# Mutations in a nanobody interface with a DUF1330 domain-containing protein

The target is a DUF1330 domain-containing protein from Gammaproteobacteria, and the binder is a nanobody. Residues are numbered sequentially along each chain.

Target sequence: MIFKTVVATLFTLSGLAPALAATPAYYIAEFQATDLDAIKPYSAQVESTFRPFGGRFIVRGGEPDVKEGFGAQGRLVVIKFESLKNAQDWYSSVAYQKIIPIRHRAGNSRTYIVEGLPELAPVTP

Starting binder sequence: QVQLVESGGGLVQAGGSLRLSCAASGRTSSINAMAWFRQAPGKEREFVAAVSLNGRTHYADSVKGRFTISRDNAKNTVFLQMNSLKPEDTAVYYCAASLDHFYWKEPKAYDYWGQGTQVTVSS

Backbone model:
């Protein structure tokens, strides 16, 4: 009697669980222009600096509907990234660092990066 | 590269109405504010009305209650319905577009401009 041992090679679908890669981060900027002409070269270039890092605008200078207190200090921008590292790598990138002085000369800013909540993988039907 | 093309200007008697249109073409996906400005002979360009992507509107005091701005986002088109027109409304009307809506009445905040359309209101 010949025993055939079938070695099942377990190809685990242990690949990339979306939940492990789905903690977004947000760059938040509050900008009070002192010179609306001076900011234009920054505004024209900034998207091209974050796009290679997977960044996208989710708030871009929308008028706030202030409910309590004073709201944001100026124009509000929120750029979403797929991870904190992507946001940090963008901010420190040569391309972005090159244009920061334009923003500094054009007005006053408060800028910060914050992690969001983990995003769950879509439920497959 | 956004191009703005105005239409609907013309000559009208005082008390009459006109409807201006402005179609945006090119890379329109980043446009938030669309607006109308006007410039009368010998005067500075002045704000008339603005509308955000989400329909939030603002008007100059001189046109409130008489003019209505609206937009069709699917066609990237903004409209200005001008009612109860006065001789003081005579001007070249310019369509403008901006990436945001925060500085909506500042001409310097608008990156794209149309060629203008003449509105003449006779007494």
């Amino acid at each position: 009697m010949i025993f055939k041992t079938v070695v099942a090679t377990l190809f685990t679908l242990s690949g990339l669980a979306p939940a492990l890669a789905a903690t977004p981060a947000y760059y938040i900027a509050e900008f009070q222009a002192t010179d609306l002409d001076a900011i234009k070269p920054y505004s024209a270039q900034v998207e091209s600096t974050f796009r290679p890092f997977g960044g996208r605008f989710i708030v871009r200078g929308g008028e706030p509907d202030v409910k309590e207190g004073f709201g944001a200090q100026g124009r509000l921008v929120v750029i979403k990234f797929e991870s904190l590292k992507n946001a940090q790598d963008w901010y420190s990138s040569v391309a972005y660092q090159k244009i920061i002085p334009i923003r500094h000369r054009a007005g006053n800013s408060r800028t910060y990066i914050v992690e969001g909540l983990p995003e769950l993988a879509p439920v497959t039907p | 590269q956004v191009q703005l093309v105005e239409s609907g200007g013309g000559l009208v008697q005082a008390g009459g109405s006109l409807r201006l249109s402005c179609a945006a073409s090119g890379r329109t996906s980043s446009i938030n504010a669309m607006a109308w400005f006007r410039q009368a002979p010998g005067k500075e360009r002045e704000f008339v009305a603005a509308v955000s992507l989400n329909g939030r509107t603002h008007y100059a005091d001189s046109v409130k209650g008489r003019f209505t701005i609206s937009r069709d986002n699917a066609k990237n088109t903004v409209f200005l319905q001008m009612n109860s027109l006065k001789p003081e409304d005579t001007a070249v009307y310019y369509c403008a577009a901006s990436l945001d809506h925060f500085y909506w009445k500042e001409p310097k905040a608008y990156d794209y401009w149309g060629q203008g359309t003449q509105v003449t209101v006779s007494s």

Nothing here is measured: the structures are computed, and the effect of each sequence change is inferred from how a structure prediction model scores the interface.

## CDR3 beside Gly61 and Arg75

The first candidate carries F102W and Y110N, both in the binder's CDR3. In the starting design, Phe102 hydrogen-bonds backbone to backbone with the target's Gly61, and its ring rests against Gly61, Pro64, Gly74 and Arg75. Tyr110 only grazes the target's Lys40. Computed F102W with Y110N against the starting design: negative for binding, by a plain margin, so the start remains the running best. The model places neither new side chain reliably, so the loss cannot be divided between them. One plausible inference is that the larger indole fits less easily than the phenyl ring.

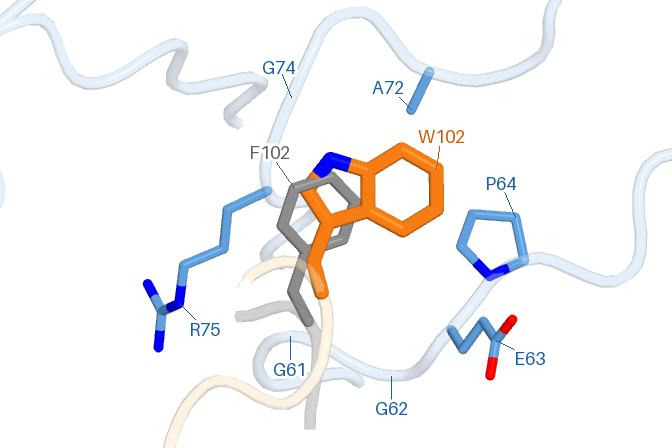
Close-up of F102W, with the old side chain in gray, the new one in orange and target residues including Gly61, Pro64, Gly74 and Arg75 in blue. Throughout, dashed lines are the polar contacts of just the one model drawn; the text counts only contacts that most of the models share.

The second candidate carries L99F and D111N, again in CDR3. Leu99 has only a marginal contact with the target's Arg60, and Asp111 an equally slight one with Lys40. The pair is worth a look, because it is predicted to improve binding to the target, and both mutations are carried forward. Phe99 now lies against Ser43 and Arg60, while Asn111 still only brushes Lys40. Tyr103 loses its packing against Arg75. The gain probably comes from the broader aromatic surface at position 99, although D111N is not tested alone.

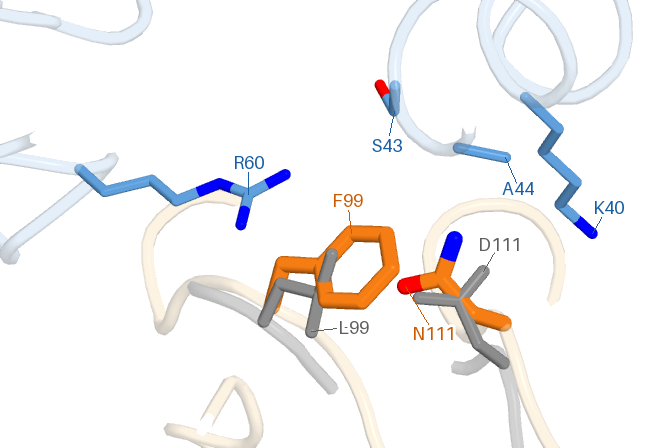
Close-up of L99F and D111N, with target residues Lys40, Ser43, Ala44 and Arg60.

Next come F99W and D100E, at adjacent CDR3 positions. Phe99 covers the target's Ser43 and Arg60. Asp100 sits against Gly61 and Arg75 and forms a salt bridge with Arg75. There is reason to expect that this pair makes binding to the target stronger, and the candidate becomes the running best. Trp99 keeps both of the earlier contacts and adds Arg75, Glu100 preserves the salt bridge, and Tyr103 regains its packing against Arg75. The larger ring system at position 99 is a likely contributor, but the two mutations arrive together.

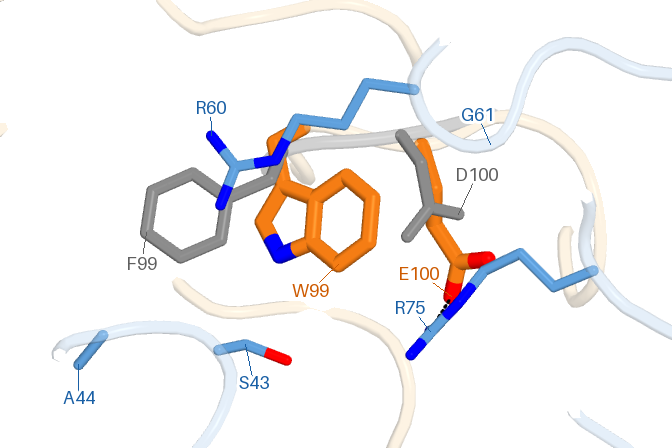
Close-up of D100E and F99W, with target residues Ser43, Ala44, Arg60, Gly61 and Arg75.

The following candidate combines E100K and Y110F. Glu100 holds the salt bridge to the target's Arg75 and also touches Gly61; Tyr110 still makes only a faint contact with Lys40. Relative to the running best, the pair makes the binder a far poorer predicted binder of the target, and neither mutation is kept. No dependable position emerges for either new side chain. The likeliest reason is charge: lysine would set a positive group against the positive Arg75.

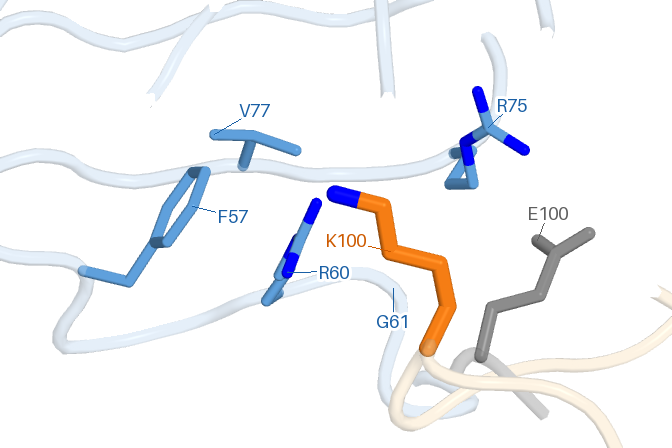
Close-up of E100K, laid onto the earlier design's pose, with target residues including Arg60, Gly61 and Arg75.

## The Glu63 edge and the middle of CDR3

Attention moves to R56H in CDR2 and H101Y in CDR3. Arg56 forms a salt bridge with the target's Glu63, hydrogen-bonds through its side chain to the Glu63 backbone, and packs against Glu63 and Asp65. His101 makes a backbone-to-backbone hydrogen bond with Gly61 and another hydrogen bond to Glu63. By prediction the pair is likely a wash, and the running best is unchanged. His56 has no lasting contact with the target, and Tyr103 loses its packing against Arg75. Tyr101, however, bonds backbone to backbone with both Gly61 and Glu63 and lies against Glu63, which may offset what is lost.

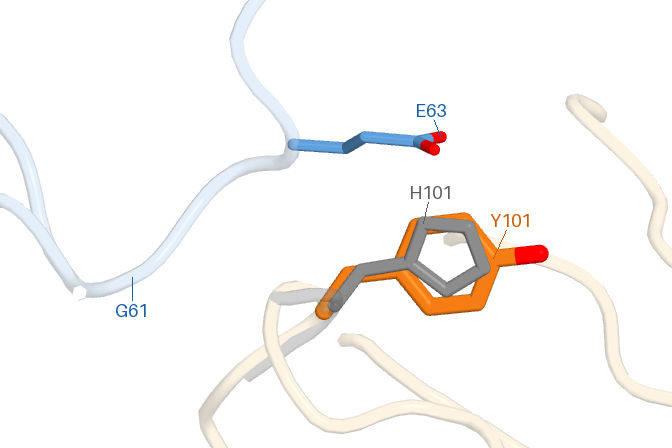
Close-up of H101Y, with target residues Gly61 and Glu63.

N32R in CDR1 is then paired with Y103E in CDR3. Asn32 is only marginally in touch with the target's Gly62. Tyr103 is far more engaged: its side chain hydrogen-bonds to the backbone of Phe31 and Ala33, and it packs against Ala33, Leu36 and Arg75. Swapped into the running best, the N32R and Y103E changes badly impair predicted binding to the target, and they are dropped. The model is unsure where either replacement sits. Glutamate has no ring with which to cover Ala33 and Leu36, a probable though not isolated cause.

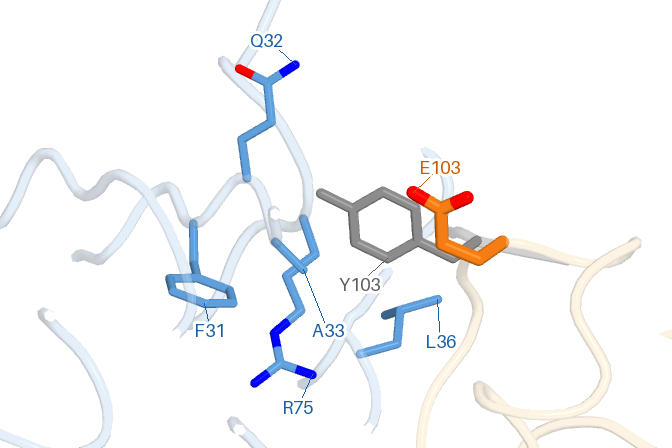
Close-up of Y103E, with target residues Phe31, Gln32, Ala33, Leu36 and Arg75.

The next candidate holds E106Y and N111D, the second of which restores the starting residue. Glu106 rests against the target's Leu36, and Asn111 has its slight contact with Lys40. Computed E106Y with N111D against the running best: positive for binding, and both mutations are carried forward. The contact partners do not change: Tyr106 lies on Leu36, and Asp111 only skims Lys40. An aromatic ring suits a nonpolar leucine better than a carboxylate does, which may explain the gain, though a small charge benefit from Asp111 near Lys40 cannot be excluded.

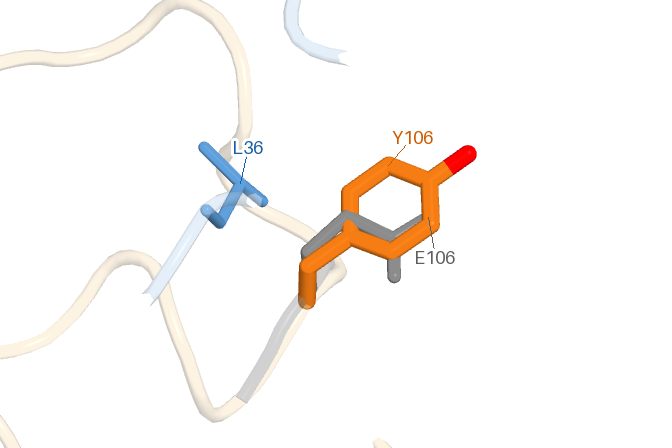
Close-up of E106Y, with target residue Leu36.

## CDR2 and CDR3 changed together

R56L and F102L are introduced together. In the running best, Arg56 forms its salt bridge with the target's Glu63 and hydrogen-bonds through its side chain to the backbone of Glu63 and Pro64. Phe102 keeps its backbone bond to Gly61 and packs against Pro64, Gly74 and Arg75. The pair is worth a look, because it is predicted to impair binding to the target severely; the running best stands. Leu56 still touches Glu63 but has no charge to offer it. Leu102 keeps Gly74 and Arg75 but loses Pro64 and the bond to Gly61, and His101 loses its backbone bond with Glu63. These losses cannot be ranked.

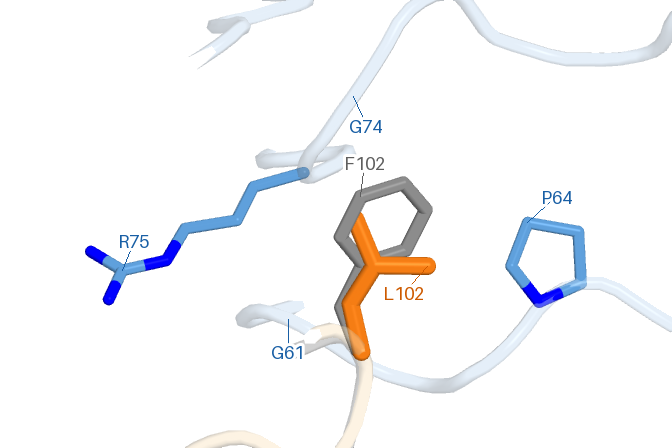
Close-up of F102L, with target residues Gly61, Pro64, Gly74 and Arg75.

W99L and F102G strike two aromatic residues at once. Trp99 covers the target's Ser43, Arg60 and Arg75, while Phe102 makes the contacts just described. There is reason to expect that this pair makes binding to the target much weaker, and it is set aside. Neither new residue has a trustworthy placement. Leucine has no aromatic ring and glycine has no side chain to pack, so lost surface is the natural inference.

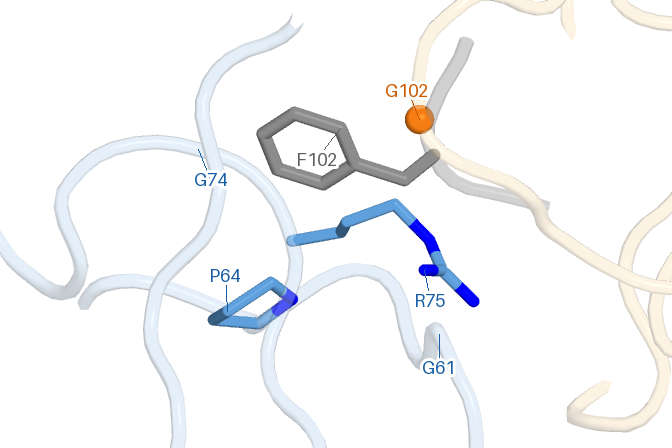
Close-up of F102G, with target residues Gly61, Pro64, Gly74 and Arg75.

R56G is next joined to F102W. Arg56 again supplies the salt bridge and side-chain hydrogen bonds at the target's Glu63 and Pro64, and Phe102 its backbone bond to Gly61 and its ring packing. Relative to the running best, the pair makes the binder a far poorer predicted binder of the target, and neither change is retained. Gly56 has no stable contact with the target. Trp102 still lies against Pro64, Gly74 and Arg75, but the backbone bond to Gly61 disappears, as does the one between His101 and Glu63. Glycine removes the charge that met Glu63, but the share owed to each mutation is unknown.

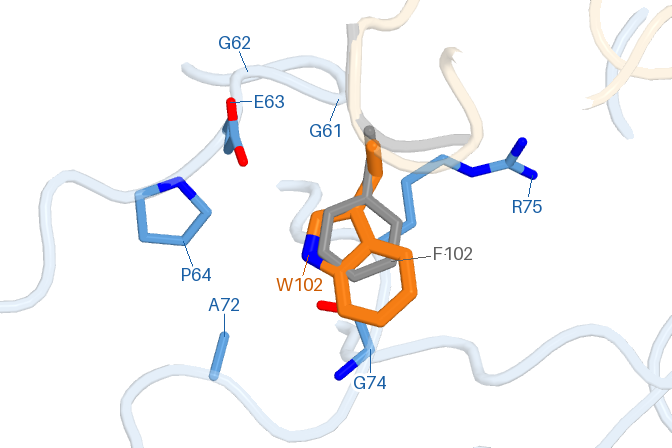
Close-up of F102W, with target residues including Gly61, Glu63, Pro64, Gly74 and Arg75.

## Along CDR3, from Trp99 to Tyr110

E100K returns, this time with Y110S. Glu100 still forms its salt bridge with the target's Arg75 and touches Gly61, and Tyr110 has its minor contact with Lys40. The pair is likely a serious setback by prediction, and the running best is unaltered. Neither side chain is confidently positioned. Like charges at position 100 and Arg75 again offer the simplest explanation.

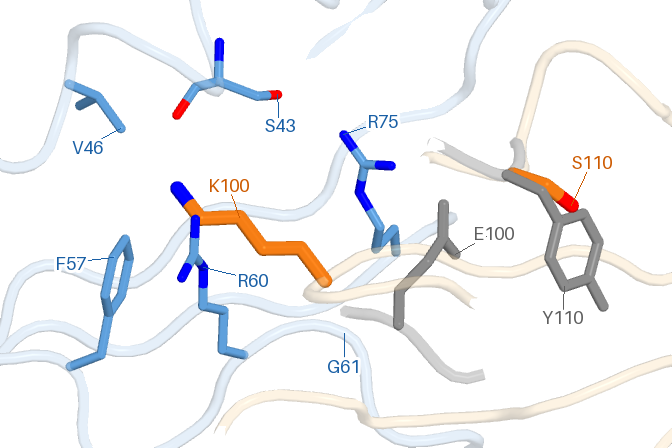
Close-up of E100K and Y110S, laid onto the earlier design's pose, with target residues including Ser43, Arg60, Gly61 and Arg75.

E100R and Y103W form the following candidate. Glu100 pairs with the target's Arg75, and Tyr103 bonds to the backbone of Phe31 and Ala33 while packing against Ala33, Leu36 and Arg75. Swapped into the running best, the two changes greatly impair predicted binding to the target, and they are discarded. The model commits to no position for either. Arginine facing Arg75 would bring repulsion, which may be enough by itself, so the effect of Y103W remains unresolved.

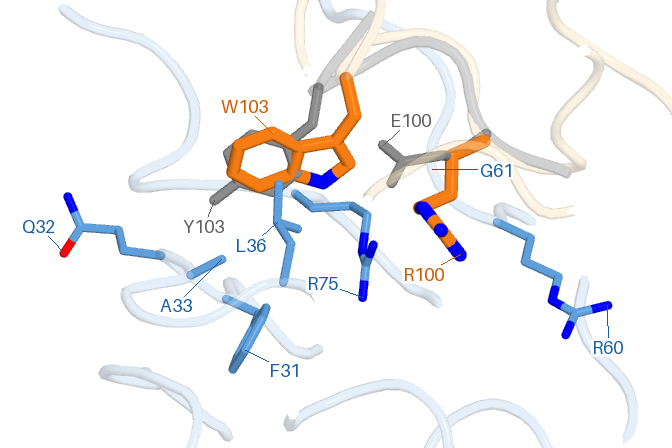
Close-up of Y103W and E100R, laid onto the earlier design's pose, with target residues including Phe31, Ala33, Leu36, Gly61 and Arg75.

W99Q is tried with A109S. Trp99 spreads over the target's Ser43, Arg60 and Arg75, whereas Ala109 only just meets Leu36. Computed W99Q with A109S against the running best: strongly negative for binding, so neither is adopted. Both replacements lack a reliable placement. Glutamine is polar but smaller and not aromatic, so it probably cannot replace the tryptophan's surface.

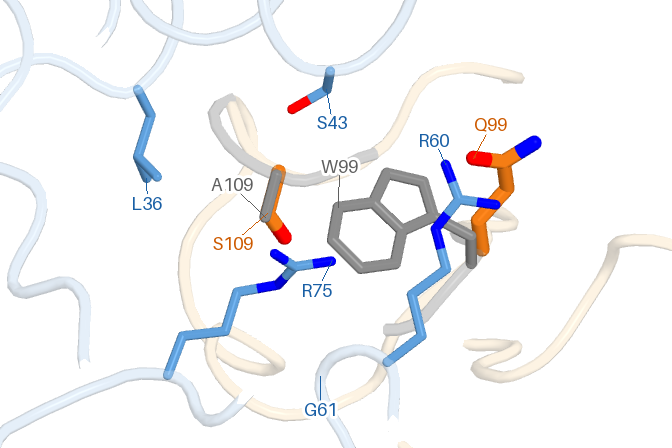
Close-up of W99Q and A109S, with target residues Leu36, Ser43, Arg60, Gly61 and Arg75.

K108N is combined with Y110R. Lys108 forms a salt bridge with the target's Asp37, packs against Leu36 and Asp37, and hydrogen-bonds through its backbone to Lys40, the residue that Tyr110 grazes. The pair is worth a look, because it is predicted to impair binding to the target heavily; the running best is kept. The new contacts are undefined. Asparagine lacks the charge that answers Asp37, and arginine may repel Lys40, so either mutation could contribute.

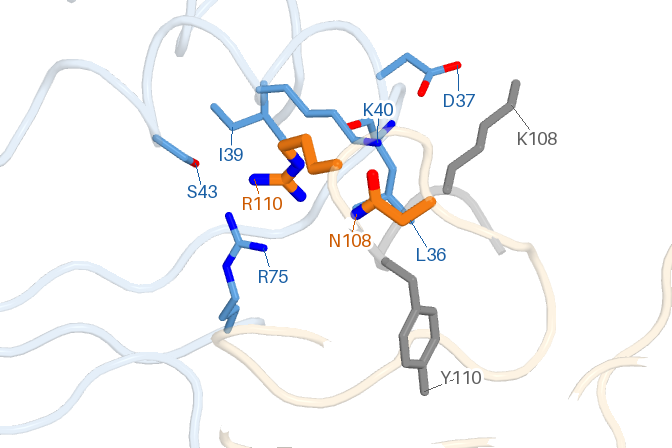
Close-up of K108N and Y110R, laid onto the earlier design's pose, with target residues including Leu36, Asp37 and Lys40.

The last candidate has R56H and Y103Q. Arg56 makes its salt bridge and hydrogen bonds at the target's Glu63 and Pro64, and Tyr103 its bonds to Phe31 and Ala33 and its packing against Ala33, Leu36 and Arg75. There is reason to expect that this pair makes binding to the target far weaker, and it is rejected. Neither replacement is placed with confidence. Glutamine can hydrogen-bond but has no ring, a likely handicap at position 103.

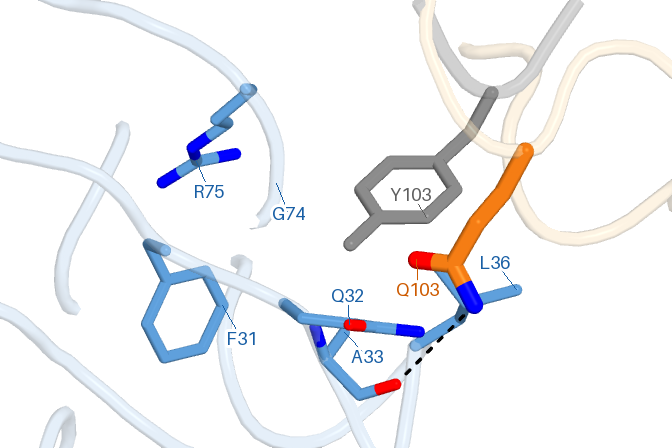
Close-up of Y103Q, with target residues Phe31, Gln32, Ala33, Leu36, Gly74 and Arg75.

The overall best is therefore the candidate that introduced E106Y and N111D. It differs from the start by L99W, D100E and E106Y, and it is predicted to be far better, with moderate confidence in its interface.

Final binder sequence: QVQLVESGGGLVQAGGSLRLSCAASGRTSSINAMAWFRQAPGKEREFVAAVSLNGRTHYADSVKGRFTISRDNAKNTVFLQMNSLKPEDTAVYYCAASWEHFYWKYPKAYDYWGQGTQVTVSS

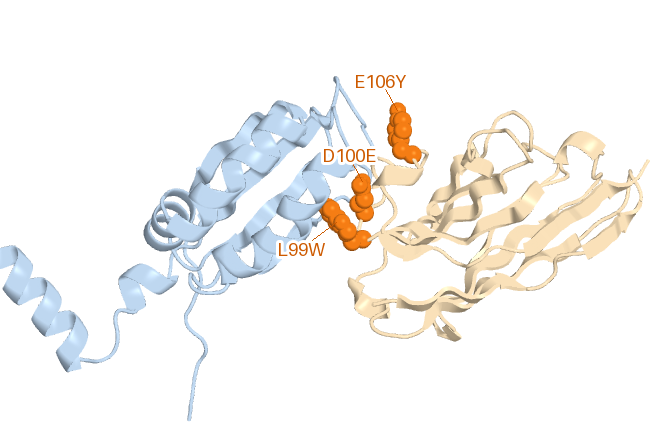
The whole final complex, with the target in pale blue, the binder in pale orange and the side chains that differ from the start as orange spheres.

## What this target wants from a binder

The predictions favor a CDR3 that carries most of the interface. Position 99 calls for a large aromatic side chain over Ser43, Arg60 and Arg75: the steps to phenylalanine and then tryptophan accompany gains, while leucine and glutamine accompany heavy losses. Position 100 needs an acid to meet Arg75. Aspartate and glutamate both form the salt bridge, and lysine or arginine is best avoided.

Phenylalanine remains the favored residue at 102, since tryptophan, leucine and glycine all appear in weaker candidates. Tyrosine is favored at 103, where it combines a ring with side-chain hydrogen bonds; glutamate, glutamine and tryptophan all coincide with large losses. Tyrosine at 106 suits Leu36, and lysine at 108 answers Asp37.

In CDR2, Arg56 complements Glu63, yet its replacement by histidine is nearly neutral alongside H101Y, so it may be less critical than its contacts suggest. His58 also hydrogen-bonds to Glu63 but is never varied. Replacing Tyr110 always accompanies a loss, but its contact is slight and a second mutation is always present.

That last doubt applies throughout: every candidate changes two positions, so these preferences are patterns in predictions, not isolated effects.